The target is antibiotic biosynthesis monooxygenase from a Rhodospirillaceae bacterium.

Target sequence: MQAAIATLTAKEGAVDDLLAVGQEMAAAVNANEPGCLSYEVFKGEEANTIVFVERYENEAATEAHRNSDHFKTIGARMGPFMAARPAVLRLSDE

Starting minibinder: MKLSDEEIKELIRKAAEYVRENGEVDDELMKKIALAKDGSPDDFKYYFIIQAAAAEGDVDEALEAYKKA

Every structure and every effect on binding here comes from a prediction model, so treat them as plausible estimates rather than measurements.

What does F48L/E61Y do to the binder? F48, in its third helix, lies against the target's F71, G75, M78 and M82, while E61, in its fourth, forms a salt bridge with the target's K72.

Prediction: The pair is strongly deleterious, leaving no reliable binding pose. Leucine may underfill the hydrophobic patch, and tyrosine gives up a charge pair, but their effects cannot be separated.

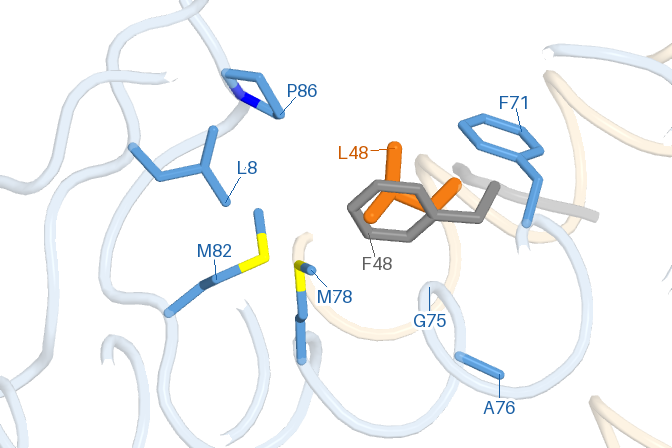
F48L is shown near the target's F71, G75, M78 and M82, with the old side chain gray, the new one orange and target residues blue. Dashes in these pictures mark polar contacts in a single prediction; the text follows the consensus of the predictions, so the two can differ.

How about V25I/F44Y/A55V? The binder's V25, in a loop, hydrogen-bonds through the backbone to the target's R85. In the third helix, F44 covers the target's M82 to R85 loop, and A55 touches its R66.

Prediction: This variant is neutral, and the starting design stays. I25 and Y44 keep the old contacts, and V55 also reaches the target's E63. Such conservative swaps may simply change too little.

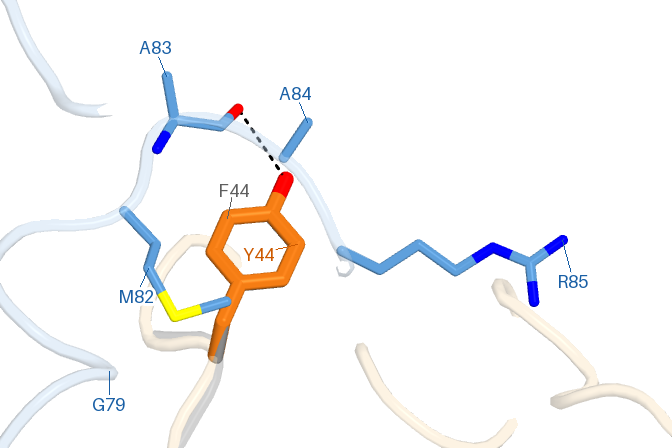
F44Y is shown beside the target's G79 and M82 to R85.

What follows from D43W/Q51E/A55V, all in the third helix? D43 grazes the target's G79 and P80, Q51 rests on its F71, and A55 on its R66.

Prediction: The modelled interface improves greatly, making this the best design so far. W43 lies against the target's R85, E51 keeps F71 and forms salt bridges with R66 and R90, and V55 adds E63. The binder's D42 now pairs with the target's K11 and F44 reaches its G79, although D27 loses a salt bridge to R85. An aromatic ring and an acid both suit arginine, which may explain the shared gain.

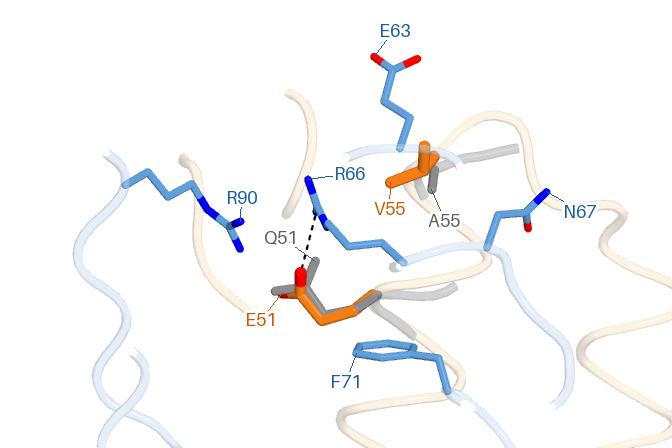
Q51E and A55V are shown with the target's E63, R66, N67, F71 and R90.

With those swaps in place, what does V25I/F44Y/E56N do? V25 bonds to the target's R85, F44 covers its G79 and M82 to R85, and E56, in the third helix, has no lasting contact.

Prediction: It is deleterious. Y44 gains a hydrogen bond to the target's A83 backbone and N56 one to its N67. The binder's D27 replaces E24 as the salt-bridge partner of R85, and E61 sits near the target's like-charged D69. That repulsion could matter, but the contacts give no clear explanation.

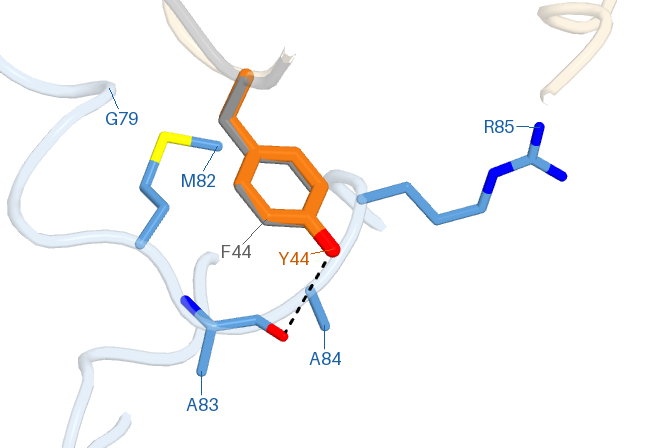
F44Y is drawn against the target's G79, M82, A83, A84 and R85.

And E56N/A69V? E56 has no stable partner, and A69, the binder's last residue, only brushes the target's A76.

Prediction: The pair is beneficial and joins the best design so far. N56 touches and hydrogen-bonds to the target's N67, and V69 settles on its A76. A short amide and a larger nonpolar group plausibly fit these partners better. The binder's E61 again approaches the target's D69, so that alone is unlikely to explain the previous result.

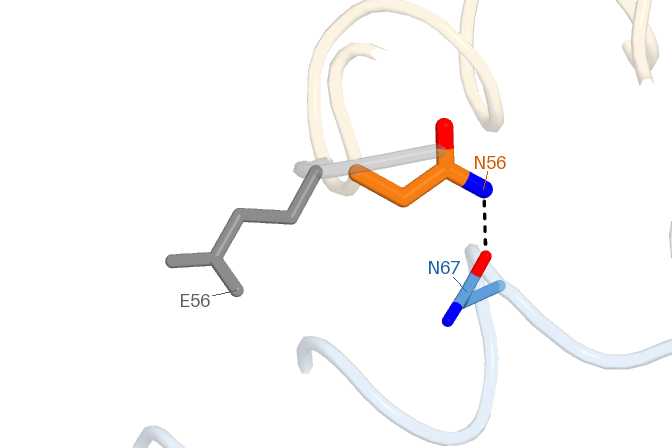
E56N is shown next to the target's N67.

What happens with F48Y/E51Y/V55A? F48 occupies the target's patch of F71, G75, M78 and M82, E51 pairs with its R66 and touches F71, and V55 meets its E63 and R66.

Prediction: The modelled interface deteriorates sharply. Y48 loses both methionines, Y51 loses the salt bridge, A55 hardly reaches the target, and V69 leaves the target's A76. Weaker packing and lost charge pairing probably both contribute.

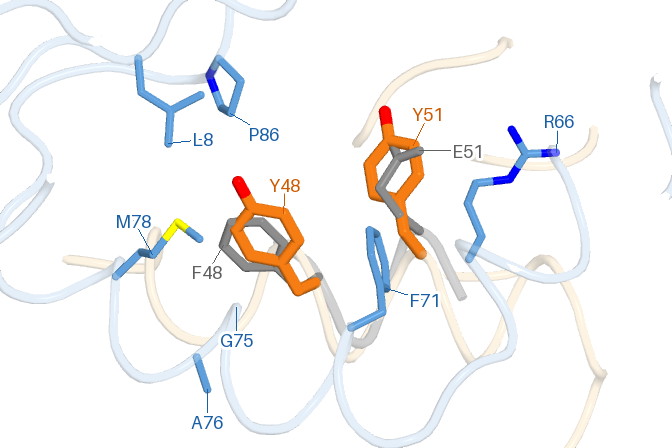
F48Y and E51Y are shown near the target's R66, F71, G75 and M78.

What does V25I/F44Y do on its own? V25 still bonds to the target's R85, and F44 still covers its G79 and M82 to R85.

Prediction: Here the pair is strongly deleterious. Y44 bonds to the target's A83 backbone, but the binder's E24 lets go of R85 and its V69 of A76. The swaps may shift the binder slightly, though it is unclear why that would cost so much when a variant containing both was neutral earlier.

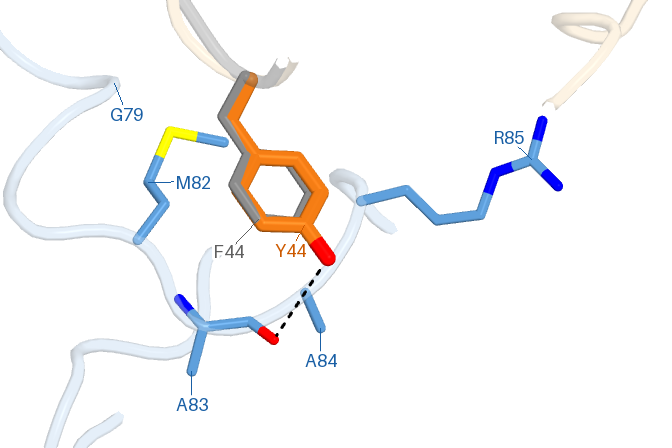
F44Y is shown alongside the target's G79 and its M82 to R85 loop.

Where does D42P/E51Q/A52L lead? D42, in the loop before the third helix, pairs with the target's K11, E51 pairs with its R66, and A52 touches its K72.

Prediction: Binding is predicted to suffer badly, and no dependable pose emerges. The acids behind both salt bridges are gone, and leucine may crowd a spot where alanine fitted.

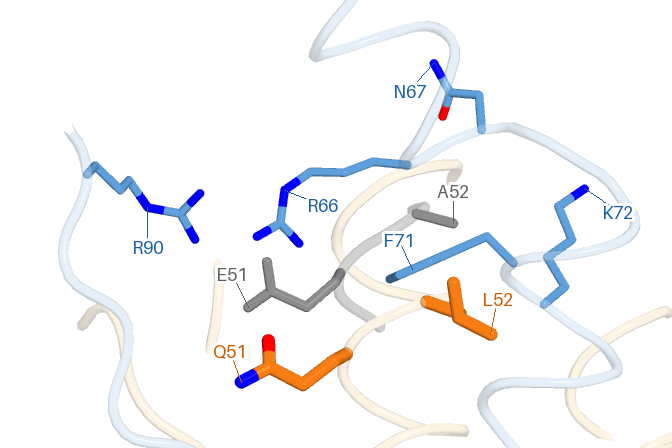
A52L and E51Q are shown with the target's R66, N67, F71, K72 and R90.

How does L35I/F44Y/K45S fare? L35, in the second helix, makes no regular contact with the target. F44 lies on the target's M82 to R85 loop, and neighboring K45 on its A76.

Prediction: The outcome is neutral, so none of these is kept. Y44 and S45 hydrogen-bond to the backbone of the target's A83 and A76 respectively, I35 stays out of contact, and V69 slips off A76. Gains and losses may cancel.

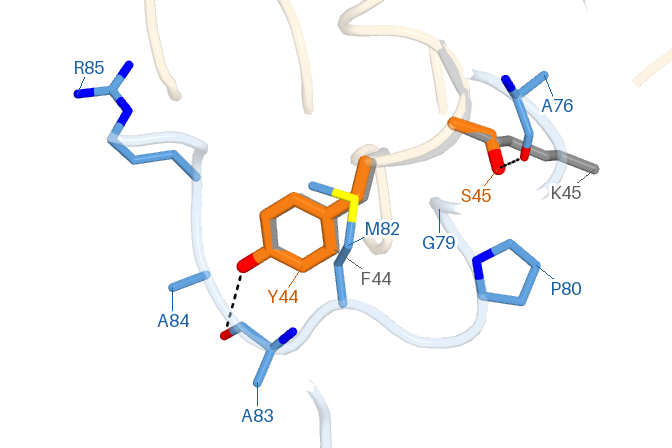
F44Y and K45S are shown near the target's A76, G79 and M82 to R85.

What about W43Y/F48L? W43 rests on the target's R85, and F48 sits among its F71, G75, M78 and M82.

Prediction: A strongly deleterious result follows, with no trustworthy pose. Both side chains shrink and presumably cover less surface. F48L has now accompanied this outcome twice, which casts suspicion on it, although it never appears alone.

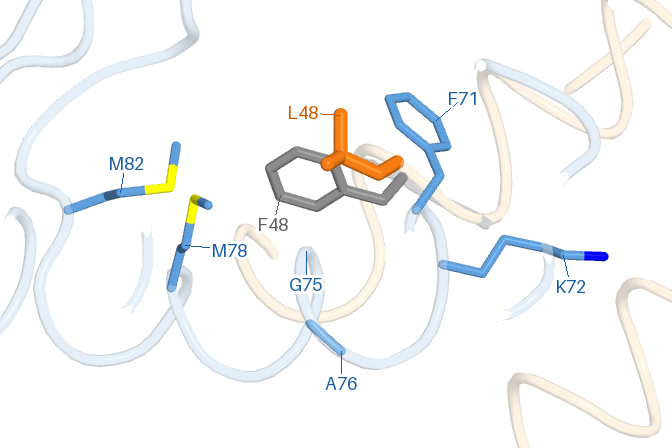
F48L is drawn among the target's F71, K72, G75, M78 and M82.

What comes of F44Y/A52G? F44 covers the target's G79 and M82 to R85, and A52 touches its K72.

Prediction: The modelled interface deteriorates. Y44 makes its bond to the target's A83, while G52 loses K72 and merely skims R66 and N67. Glycine removes a methyl group and tends to loosen helices, but the tyrosine could also be responsible.

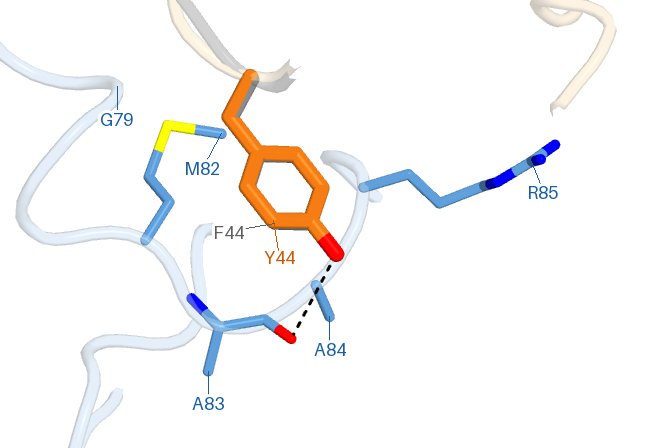
F44Y is shown at the target's G79, M82, A83, A84 and R85.

How does the interface respond to Y47R/E51K/E61K? Y47, in the third helix, lies on the target's P86. E51 pairs with the target's R66, and E61 pairs with its K72 while sitting near its D69.

Prediction: The swaps are strongly deleterious, and the model finds no convincing pose. They bring positive charge to a surface bearing R66, K72 and R90, so repulsion is a likely cause.

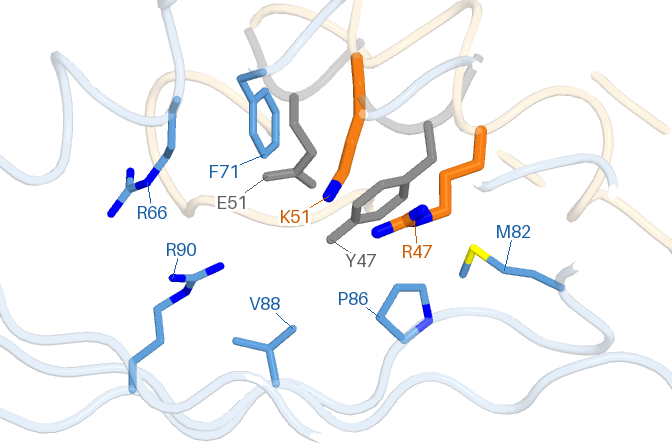
E51K and Y47R are shown near the target's R66, F71, P86 and R90.

What does K45S/A52G/A65L bring? K45 touches the target's A76, A52 touches its K72, and A65, in the fourth helix, only just reaches that same lysine.

Prediction: The modelled interface improves, and this becomes the best design so far. S45 hydrogen-bonds to the target's A76 backbone, L65 packs against K72, and V55 adds N67. G52 makes only glancing contact, and the binder's E24 and V69 lose their partners. Leucine may take over from A52 along the lysine's nonpolar stem, which would fit glycine faring worse earlier without it, but no swap is isolated.

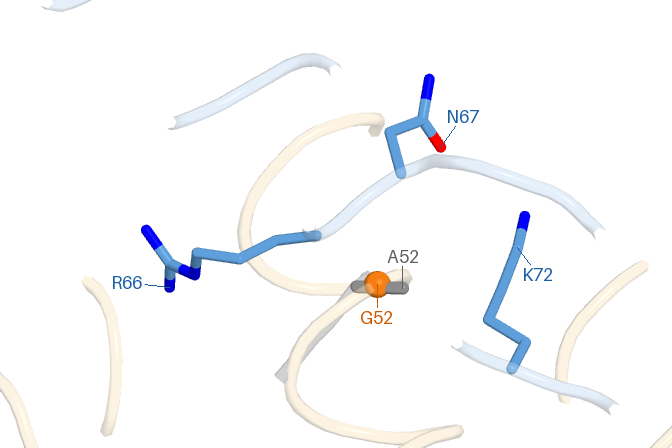
A52G is shown with the target's R66, N67 and K72.

From this design, what does F48Y/L65V do? F48 contacts the target's F71, G75, M78 and M82, and L65 leans on its K72.

Prediction: It is strongly deleterious. Y48 loses the target's M82, V65 scarcely reaches K72, and V55 leaves N67. The binder's E24 and V69 regain their contacts without rescuing the result. A hydroxyl probably suits the nonpolar patch poorly, and valine may be too short.

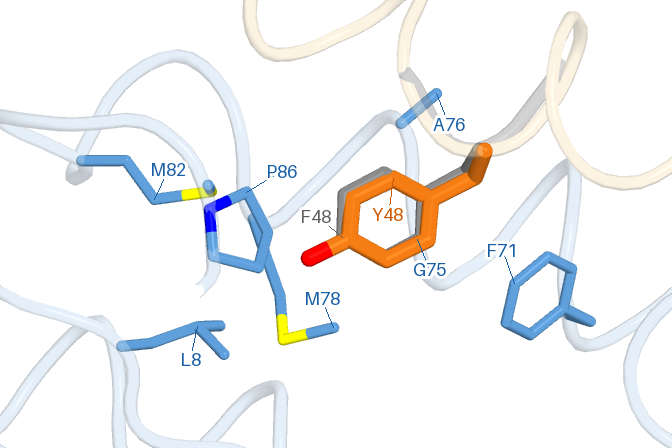
F48Y is shown among the target's L8, F71, G75, M78 and M82.

And I49W/E51Q? I49, in the third helix, grazes the target's K72, while E51 pairs with its R66 and touches its F71.

Prediction: The modelled interface deteriorates greatly. W49 does pack against the target's K72, and Q51 keeps F71, but the salt bridge is gone. Since glutamine has nearly the shape of glutamate, the missing charge is a plausible cause, though the bulky tryptophan may contribute.

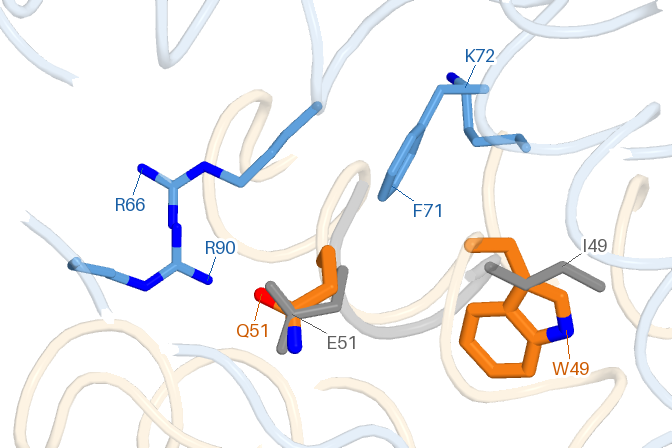
E51Q and I49W are shown with the target's R66, F71, K72 and R90.

What is the effect of F44E/S45D? F44 covers the target's G79 and M82 to R85, and S45 bonds to its A76 backbone.

Prediction: The pair is severely deleterious, with no credible pose. Despite the nearby R85, this part of the target offers mostly nonpolar side chains and backbone carbonyls, where burying acids is likely to be costly.

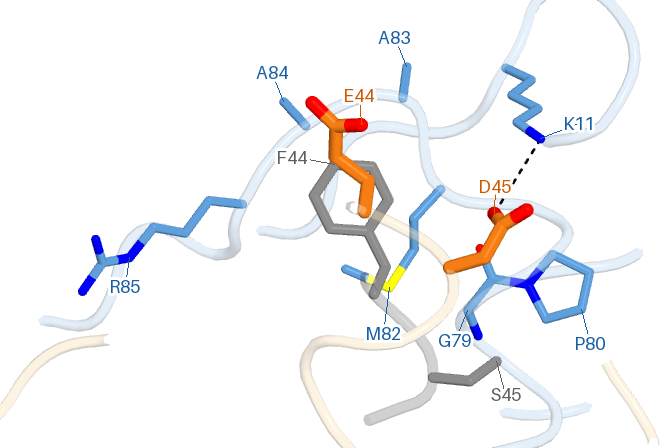
F44E and S45D are shown near the target's G79, P80 and M82 to R85.

How does Y47K/A54K/E61R turn out? Y47 lies on the target's P86, A54 in the third helix brushes its R66, and E61 pairs with its K72, close to D69.

Prediction: The result is strongly deleterious, and the pose becomes uncertain. The new basic residues probably repel the target's R66 and K72, and the ring against its proline is removed as well.

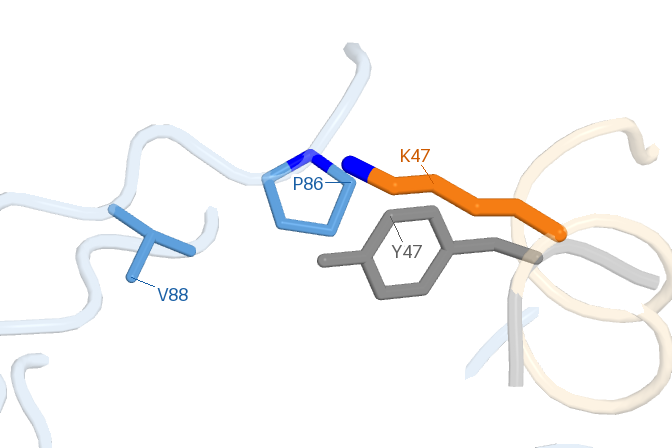
Y47K is shown by the target's P86 and V88, with the variant laid onto the earlier design's pose.

What happens with F44L/S45Y/E61Y? F44 spans the target's G79 and M82 to R85, S45 bonds to its A76, and E61 pairs with its K72.

Prediction: The modelled interface deteriorates steeply. L44 loses the target's G79, Y45 trades the A76 bond for contact with G79 and P80, and Y61 touches K72 without a salt bridge. The binder's I49 reaches A76, but V25 loses its bond to R85. The added packing apparently cannot replace the lost polar interactions.

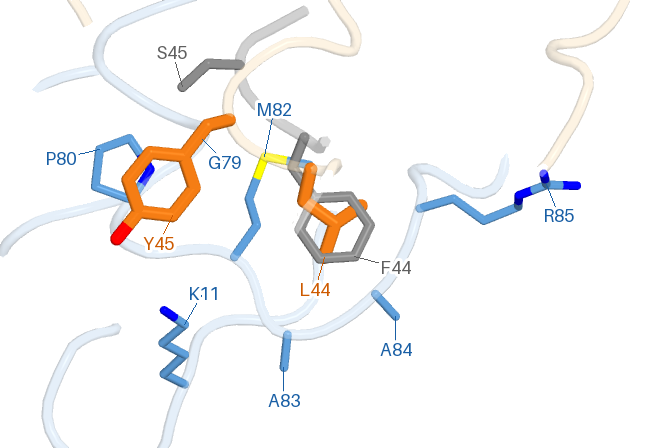
F44L and S45Y are shown with the target's G79, P80 and M82 to R85.

What about Y47M/F48Y/L65A? Y47 rests on the target's P86, F48 on its patch around F71 and M78, and L65 on its K72.

Prediction: This variant is strongly deleterious and yields no reliable pose. It removes a ring, puts a hydroxyl into a nonpolar patch and shortens the leucine, any of which could weaken packing.

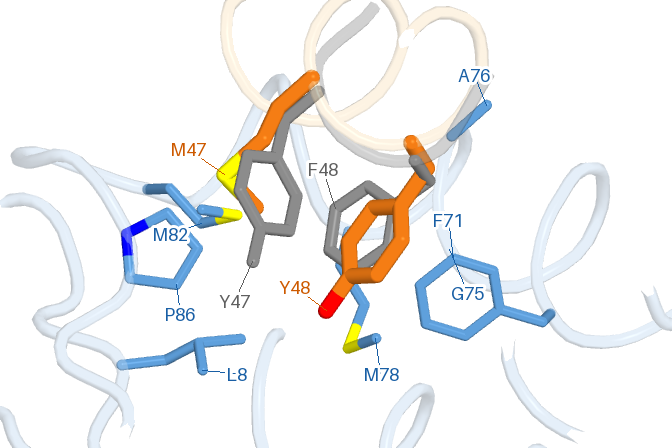
F48Y and Y47M are shown near the target's F71, M78, M82 and P86, with the variant laid onto the earlier design's pose.

The best design overall carries D43W/K45S/Q51E/A52G/A55V/E56N/A65L/A69V. It has a confidently modelled interface and is predicted to bind far better than the start.

Final sequence: MKLSDEEIKELIRKAAEYVRENGEVDDELMKKIALAKDGSPDWFSYYFIIEGAAVNGDVDEALELYKKV

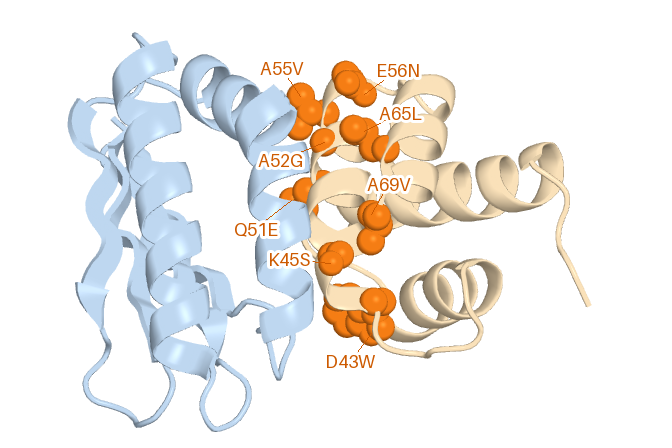
The final complex is shown with the target pale blue, the binder pale orange and the side chains that differ from the start as orange spheres.

So what does this target want from a binder? The predictions favor an aromatic face on the third helix: F48 in the target's F71, G75, M78 and M82 patch, F44 along its M82 to R85 loop, Y47 on its P86 and W43 against its R85. Around that core they favor acids facing the target's basic residues, with E51 at R66, E61 at K72, D42 at K11 and D27 at R85, which also bonds to the backbone at the binder's V25. Small polar side chains suit the binder's positions 45 and 56, bonding to the target's A76 and N67. Nonpolar V55 and L65 cover the target's R66 and K72, while position 52 stays small.

The predictions disfavor leucine or tyrosine at the binder's position 48, removing the acid at 51 or 61, placing acids at 44 and 45, and adding positive charge opposite the target's arginines and lysines. Tyrosine at 44 never features in an improvement, even when it adds a hydrogen bond. Because the swaps always come in groups, these preferences are inferences, firmest where several variants agree.